Interviewer: The target is PTS lactose/cellobiose transporter subunit IIA from Anaerococcus: MNNLEEICMQLITFAGSAKSSYIEAMTQARYGELDRARDLISKGKDAYSKCHEIHQQMFTENFNLDESMKTILLVHAEDQMMASETICILAEEIIKSYERIINLENKGES

The starting nanobody, numbered sequentially along its chain, is: EVQLVESGGGLVQAGGSLRLSCVASGIDISSTLIAWYRQPPGNERDWVATIQGDSTSYADSVKGRFTVSRDNAKNTLYLQMNSLEPEDTATYYCWDNRFNIWGQGTLVTVSS

Predicted starting complex, target first:
Amino acid sequence: MNNLEEICMQLITFAGSAKSSYIEAMTQARYGELDRARDLISKGKDAYSKCHEIHQQMFTENFNLDESMKTILLVHAEDQMMASETICILAEEIIKSYERIINLENKGES
Amino acid sequence: EVQLVESGGGLVQAGGSLRLSCVASGIDISSTLIAWYRQPPGNERDWVATIQGDSTSYADSVKGRFTVSRDNAKNTLYLQMNSLEPEDTATYYCWDNRFNIWGQGTLVTVSS
């Protein structure tokens, strides 16, 4: 893993894996599976930590951005990482919301 | 509903060529970053090649031997593999970035 394109593809793939886990967490929470949803959040954060490790590697190397594909992949990698972070925040809020809904339903007021 | 289906794998002699196909449904491959990965036996999945728009990129290990392309009318991604080596033996996967969808894979075996 020494060229920029390979690094960017690793970032994009790990960010995608994190995003998928966060989205599935929200689905599980909708079905009342709150413990499963929290496990999926944790799994997504583990995948995202790989992005962070790899991204830090970029700061220790000099890369030439003289080709348009390198720039395209770098920008895409950064936006996928940001999107994954954003979705994590929203997924955690959605889980909290379903927890409240489930509590209201258990009180027999639903 | 989004599905990627690889085909074209098989047994080929070293120095030979093989063309893989990935047919997409539920997604327009012209609107996404789409890529080939491979998983050698007993190893992790490695990136092979990417296409986004008209731009392509390749892992160093396949540069000059492999070519990624697509046919937008058929919604199909291709991987042309030339000068195959036993080290290219792997299950090859098509992957879509927009939905993080993997295909089922197609096995390529390169014999010496």

Designer: All structures and effects on binding here are computed, not measured.

Interviewer: What does L33Y+S55G+T56D do to the nanobody?

Designer: It makes a poorer predicted binder. Originally, L33 in CDR1 rests against target M9 and H76, while S55 and, marginally, T56 in CDR2 meet target M69. The mutant cannot be placed reliably, and no single mutation can be blamed.

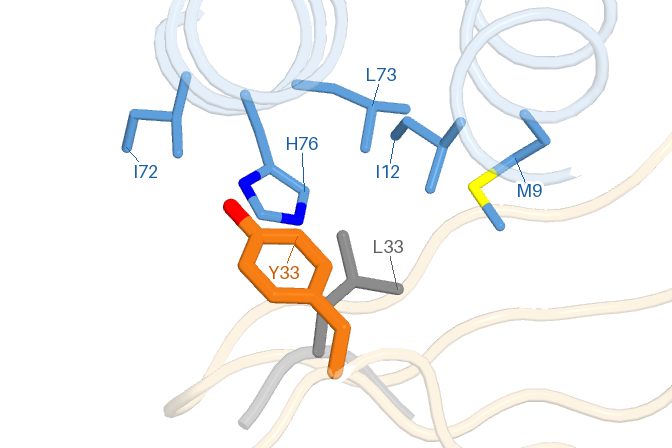
L33Y is shown near target M9 and H76, with the old side chain gray, the new one orange and target residues blue. These views use one predicted model apiece and draw its polar contacts as dashes; the discussion ignores those that don't recur across predictions.

Interviewer: What about N100D, in CDR3?

Designer: It outperforms the start in silico and becomes the parent sequence. N100 hydrogen-bonds to target S20 and the backbone of G16. The similarly sized but charged aspartate lies against both without those bonds, and binder Y37 loses contact with target M9. These contacts do not explain the gain.

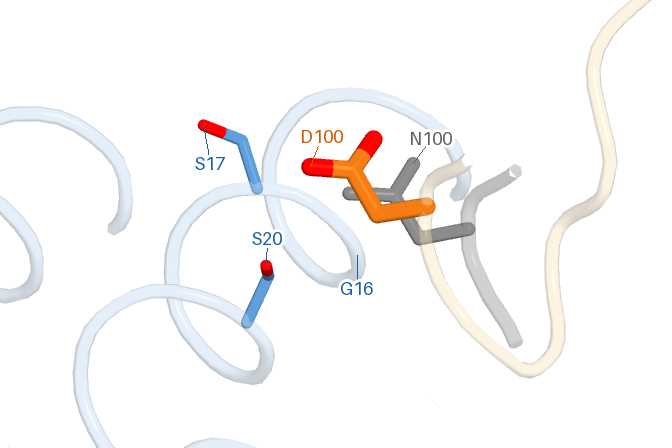
N100D is shown with target G16, S17 and S20.

Interviewer: And Q52L, in CDR2?

Designer: That is predicted to be damaging. Glutamine grazes target I72, L73 and H76, whereas leucine skims M9 and L73, with the nanobody docked differently. A polar side chain here may help maintain the original orientation.

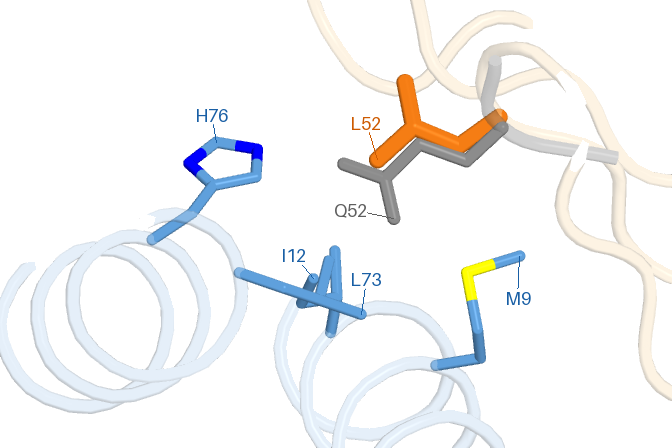
Q52L is shown near target M9, L73 and H76, with the old binder laid onto the new pose.

Interviewer: How does D100G fare?

Designer: It is a far poorer predicted binder. The aspartate that sits against target G16 and S20 is gone, and no dependable binding arrangement emerges. Glycine may both leave a gap and loosen CDR3.

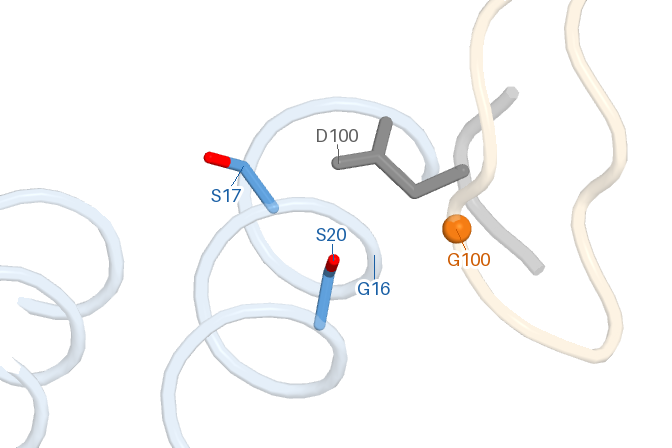
D100G is shown with target G16, S17 and S20.

Interviewer: What happens with L33Q+S55L+D100G?

Designer: It underperforms badly in silico. In the parent sequence, L33 meets target M9 and H76, S55 brushes M69 and I72, and D100 covers G16 and S20. The new contacts are uncertain. Since D100G is very damaging alone, this says little about the other mutations.

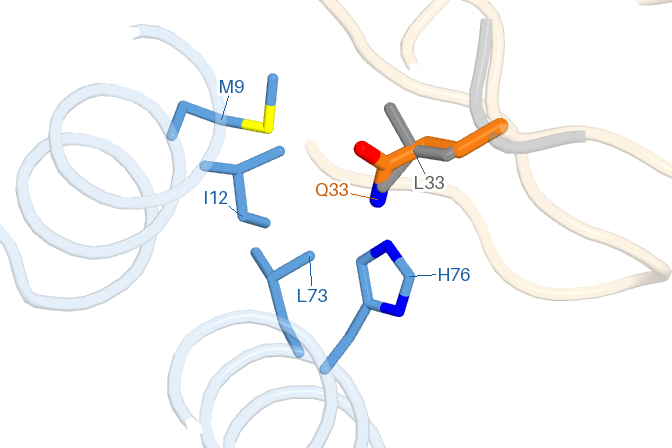
L33Q is shown near target M9 and H76, with the variant laid onto the earlier pose.

Interviewer: What does S57F do in CDR2?

Designer: It is predicted to be advantageous, and joins N100D in the parent sequence. Serine contacts only target E5, while phenylalanine also reaches M69 and L73. The ring probably helps by covering these hydrophobic side chains. Binder D100 also gains a hydrogen bond to target S20.

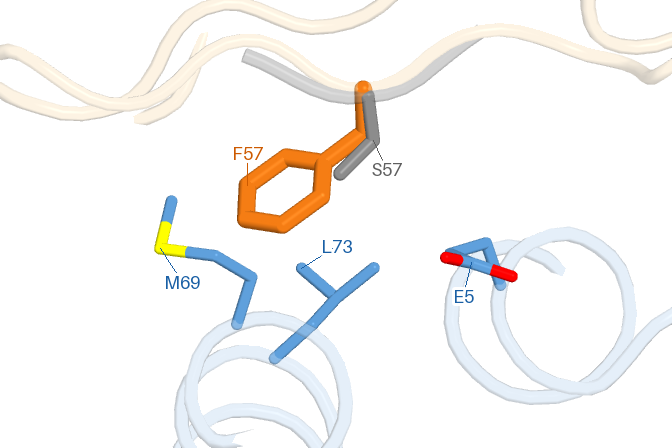
S57F is shown with target E5, M69 and L73.

Interviewer: How about L33T+T50K+Y58H?

Designer: This design is a much poorer predicted binder, with no trustworthy placement. Beforehand, binder L33 and T50 both lean on target M9, and Y58 just reaches target N3. A charged lysine may suit the methionine poorly, but its effect is not isolated.

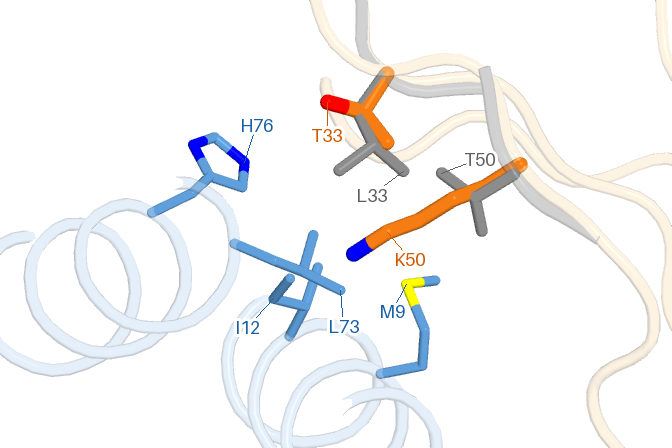
L33T and T50K are shown near target M9 and H76, with the variant laid onto the earlier pose.

Interviewer: And Q52P?

Designer: It underperforms in silico. In the current parent sequence, Q52 hydrogen-bonds to target H76. Proline cannot make that bond and touches target I72 instead, while binder D60 comes close to the like-charged target E6. Together with Q52L, this suggests the polar amide matters.

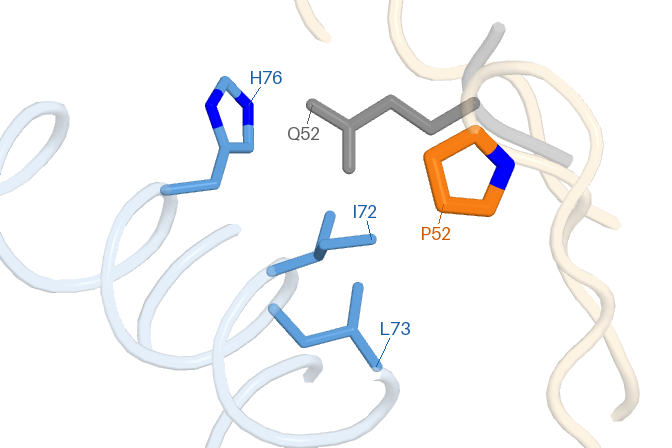
Q52P is shown with target I72, L73 and H76.

Interviewer: What comes of S55D?

Designer: It is predicted to be tolerated, with no clear gain, so it is not kept. Faint contact with target M69 gives way to packing against I72, and binder K63 forms a salt bridge with target E5. Added contacts do not always improve a design.

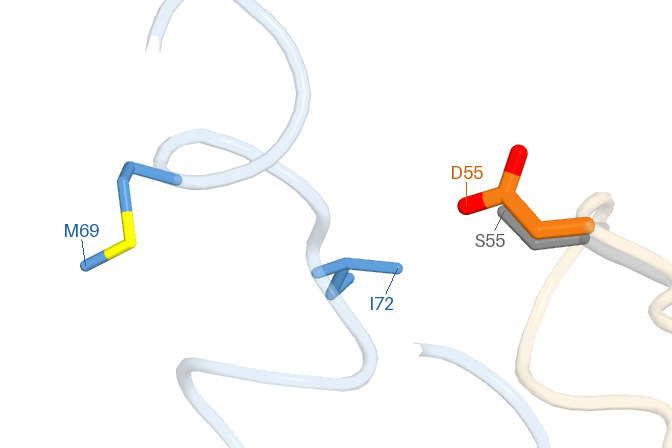
S55D is shown with target M69 and I72.

Interviewer: What about F57W+W95H+D100N?

Designer: The combination is predicted to be severely damaging. W57 keeps target M69 and L73, trades E5 for I72, and hydrogen-bonds to the M69 backbone. In CDR3, H95 loses tryptophan's hold on target I12 and T13, N100 lacks the bond to target S20, and N97 switches its bond from target H76 to Q80. Those losses may outweigh anything the larger ring adds.

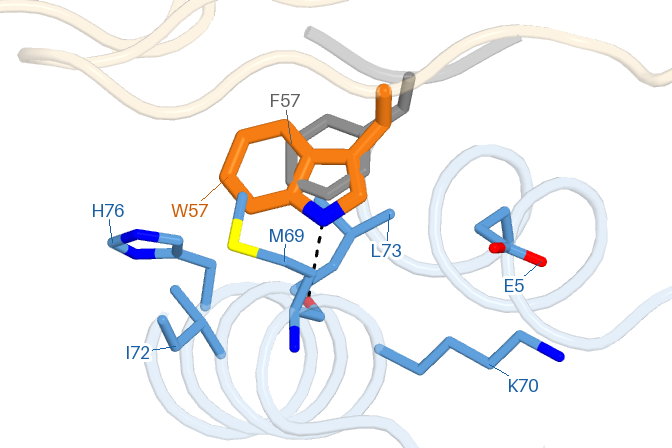
F57W is shown with target E5, M69, I72 and L73.

Interviewer: And S55I+F57V+N97D?

Designer: It underperforms by a wide margin in silico. It replaces the serine near target M69, the ring against E5, M69 and L73, and the asparagine bonded to H76. The resulting complex is too uncertain to show which loss matters.

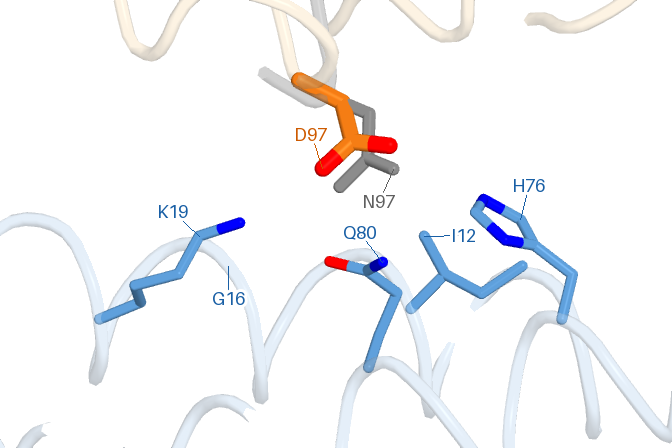
N97D is shown with target I12, H76 and Q80.

Interviewer: How does S55I+F57S+D100N compare?

Designer: It is a far poorer predicted binder than the parent sequence. I55 settles against target M69 and I72, and binder K63 pairs with target E5. However, S57 no longer reaches target M69 or L73, and N100 lacks the bond to target S20. Undoing both earlier gains plausibly explains the drop, though I55 may contribute.

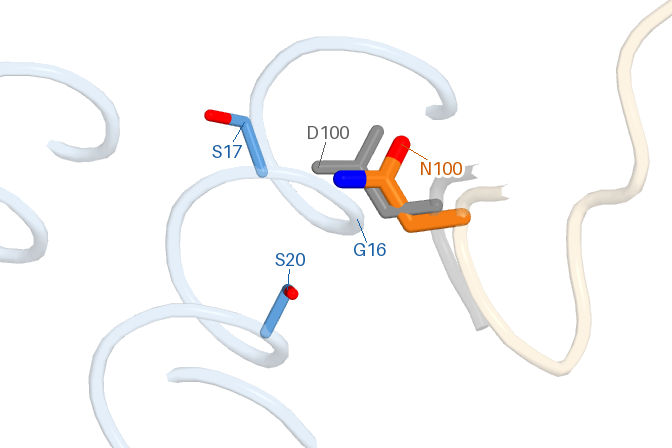
D100N is shown with target G16, S17 and S20.

Interviewer: What does N97S do?

Designer: It is predicted to be damaging. Asparagine hydrogen-bonds to target H76, whereas serine only brushes I12, K19 and H76. It is still polar, but probably too short to make the bond.

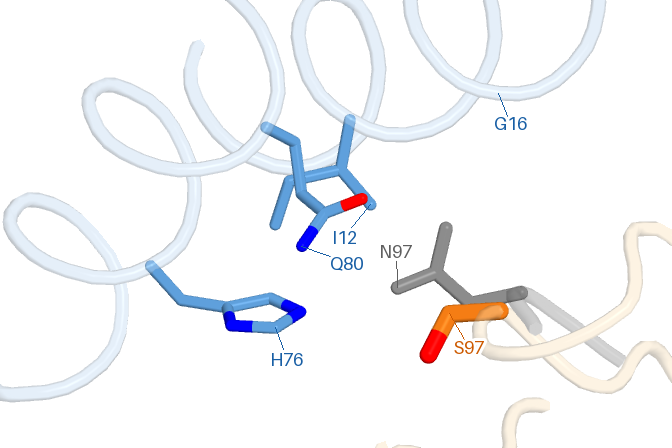
N97S is shown with target I12, H76 and Q80.

Interviewer: And S30E+S55D+N97E?

Designer: This is a better predicted binder, and all three mutations enter the parent sequence. E97 keeps the hydrogen bond to target H76 and adds packing against I12, H76 and Q80. D55 sits more firmly on target M69, binder F57 lets go of target E5, and position 30 in CDR1 has no lasting contact before or after. Glutamate's longer reach at 97 is a plausible explanation, but this design does not isolate it.

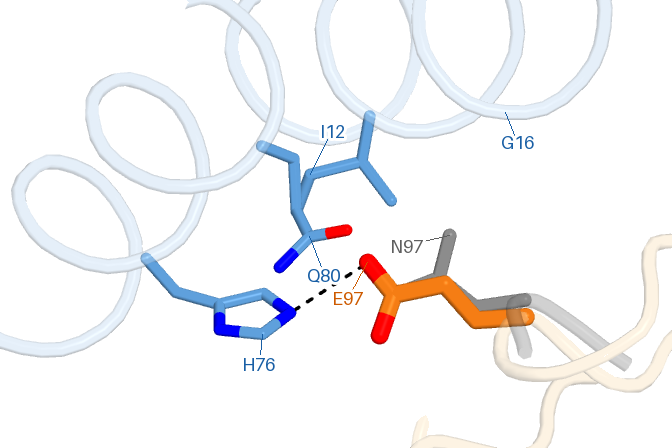
N97E is shown with target I12, H76 and Q80.

Interviewer: What happens with E97Y?

Designer: It underperforms heavily in silico. Tyrosine still meets target I12 and Q80, but loses both the packing and the bond with H76. Binder W95 also loses target T13, although binder L33 and Y37 pick up target H76 and M9, respectively. As with N97S, the bond to the histidine appears important.

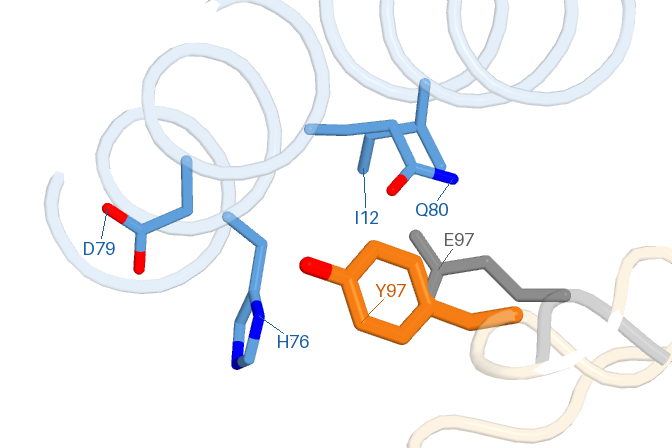
E97Y is shown with target I12, H76, D79 and Q80.

Interviewer: How about R98A, in CDR3?

Designer: Predicted binding is essentially unchanged, and the parent sequence stays. Arginine and alanine both make only glancing contact with target K19, so the long, positive side chain seems to contribute little.

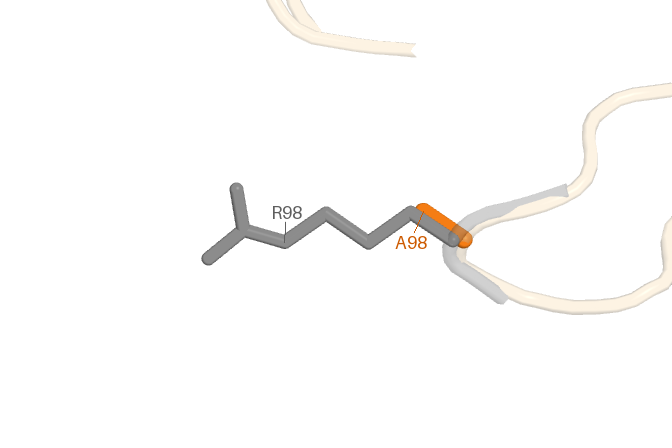
R98A is shown, with no target residue close enough to draw.

Interviewer: And I34M+Q52L+D55H?

Designer: That is predicted to be highly damaging, and no convincing complex forms. I34 in CDR1 has no stable target contact, but Q52 bonds to target H76 and D55 rests on target M69. The result fits the earlier Q52L design, though the other mutations may share the blame.

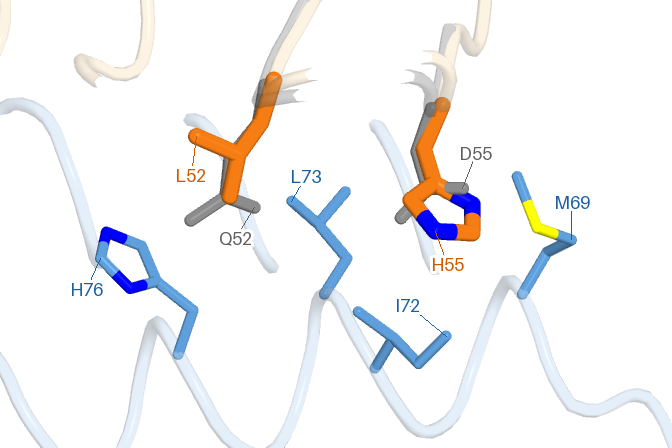
Q52L and D55H are shown near target M69 and H76, with the variant laid onto the earlier pose.

Interviewer: What does F99N do?

Designer: It is predicted to be tolerated, but brings no advantage and is not kept. Neither residue at this CDR3 position engages the target consistently, which probably explains why such different side chains serve equally well.

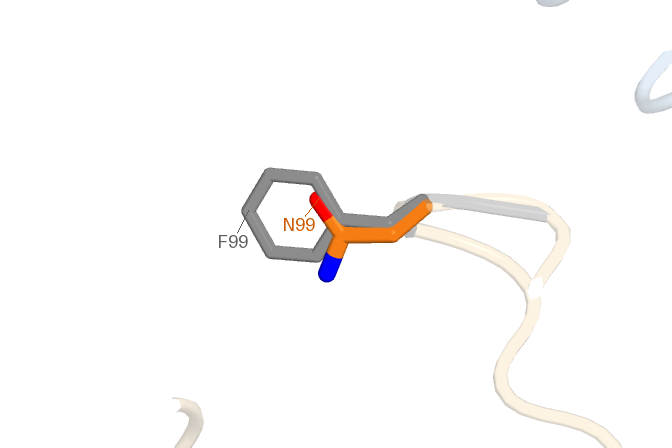
F99N is shown, with no target residue close enough to draw.

Interviewer: And W95Y?

Designer: It gives a poorer predicted binder. Tryptophan spans target I12 and T13, while tyrosine keeps only T13. Binder Y37 also trades its hydrogen bond to target T13 for contact with M9. The smaller ring seems unable to cover this patch of helix, as was true of histidine.

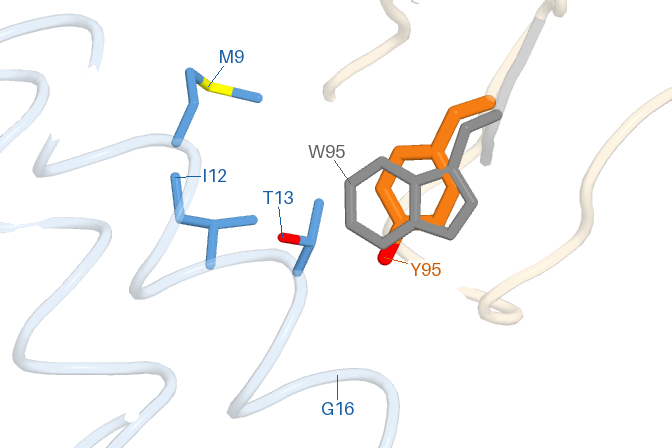
W95Y is shown with target M9, I12, T13 and G16.

Interviewer: Which design is best overall?

Designer: The one carrying S30E+S55D+S57F+N97E+N100D. It is a far better predicted binder than the start, with moderate confidence in its modelled interface. Its sequence is: EVQLVESGGGLVQAGGSLRLSCVASGIDIESTLIAWYRQPPGNERDWVATIQGDDTFYADSVKGRFTVSRDNAKNTLYLQMNSLEPEDTATYYCWDERFDIWGQGTLVTVSS

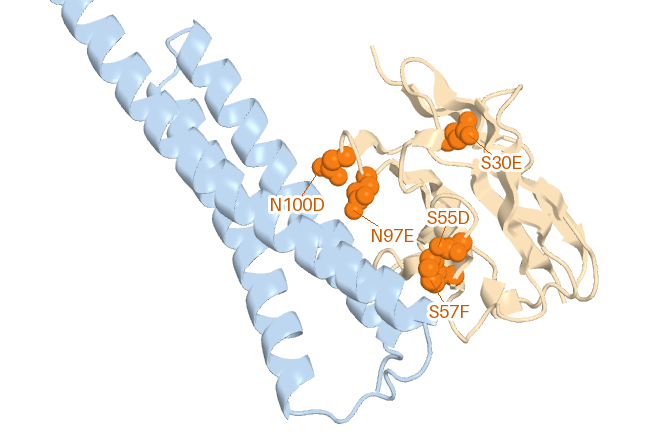
The final complex is shown with the target pale blue, the binder pale orange and side chains that differ from the start as orange spheres.

Interviewer: What does this target want from a binder?

Designer: The predictions favor aromatic cover for its exposed helical surfaces: binder F57 over target M69 and L73, and W95 over target I12 and T13. They also favor polar side chains long enough to hydrogen-bond to target H76, namely binder Q52 and E97, and aspartate at 100 against target G16 and S20.

The framework takes part too. Binder W47 lies across target E5, E6 and M9, Y37 bonds to target T13, and D60 to target N3, though no mutation tests these three. In CDR2, T50 meets target M9 and D55 meets target M69.

The predictions argue against leucine or proline at binder position 52, a smaller ring at 95, serine or tyrosine at 97, and glycine at 100. Positions 98 and 99, which hardly engage the target, appear to leave room for change.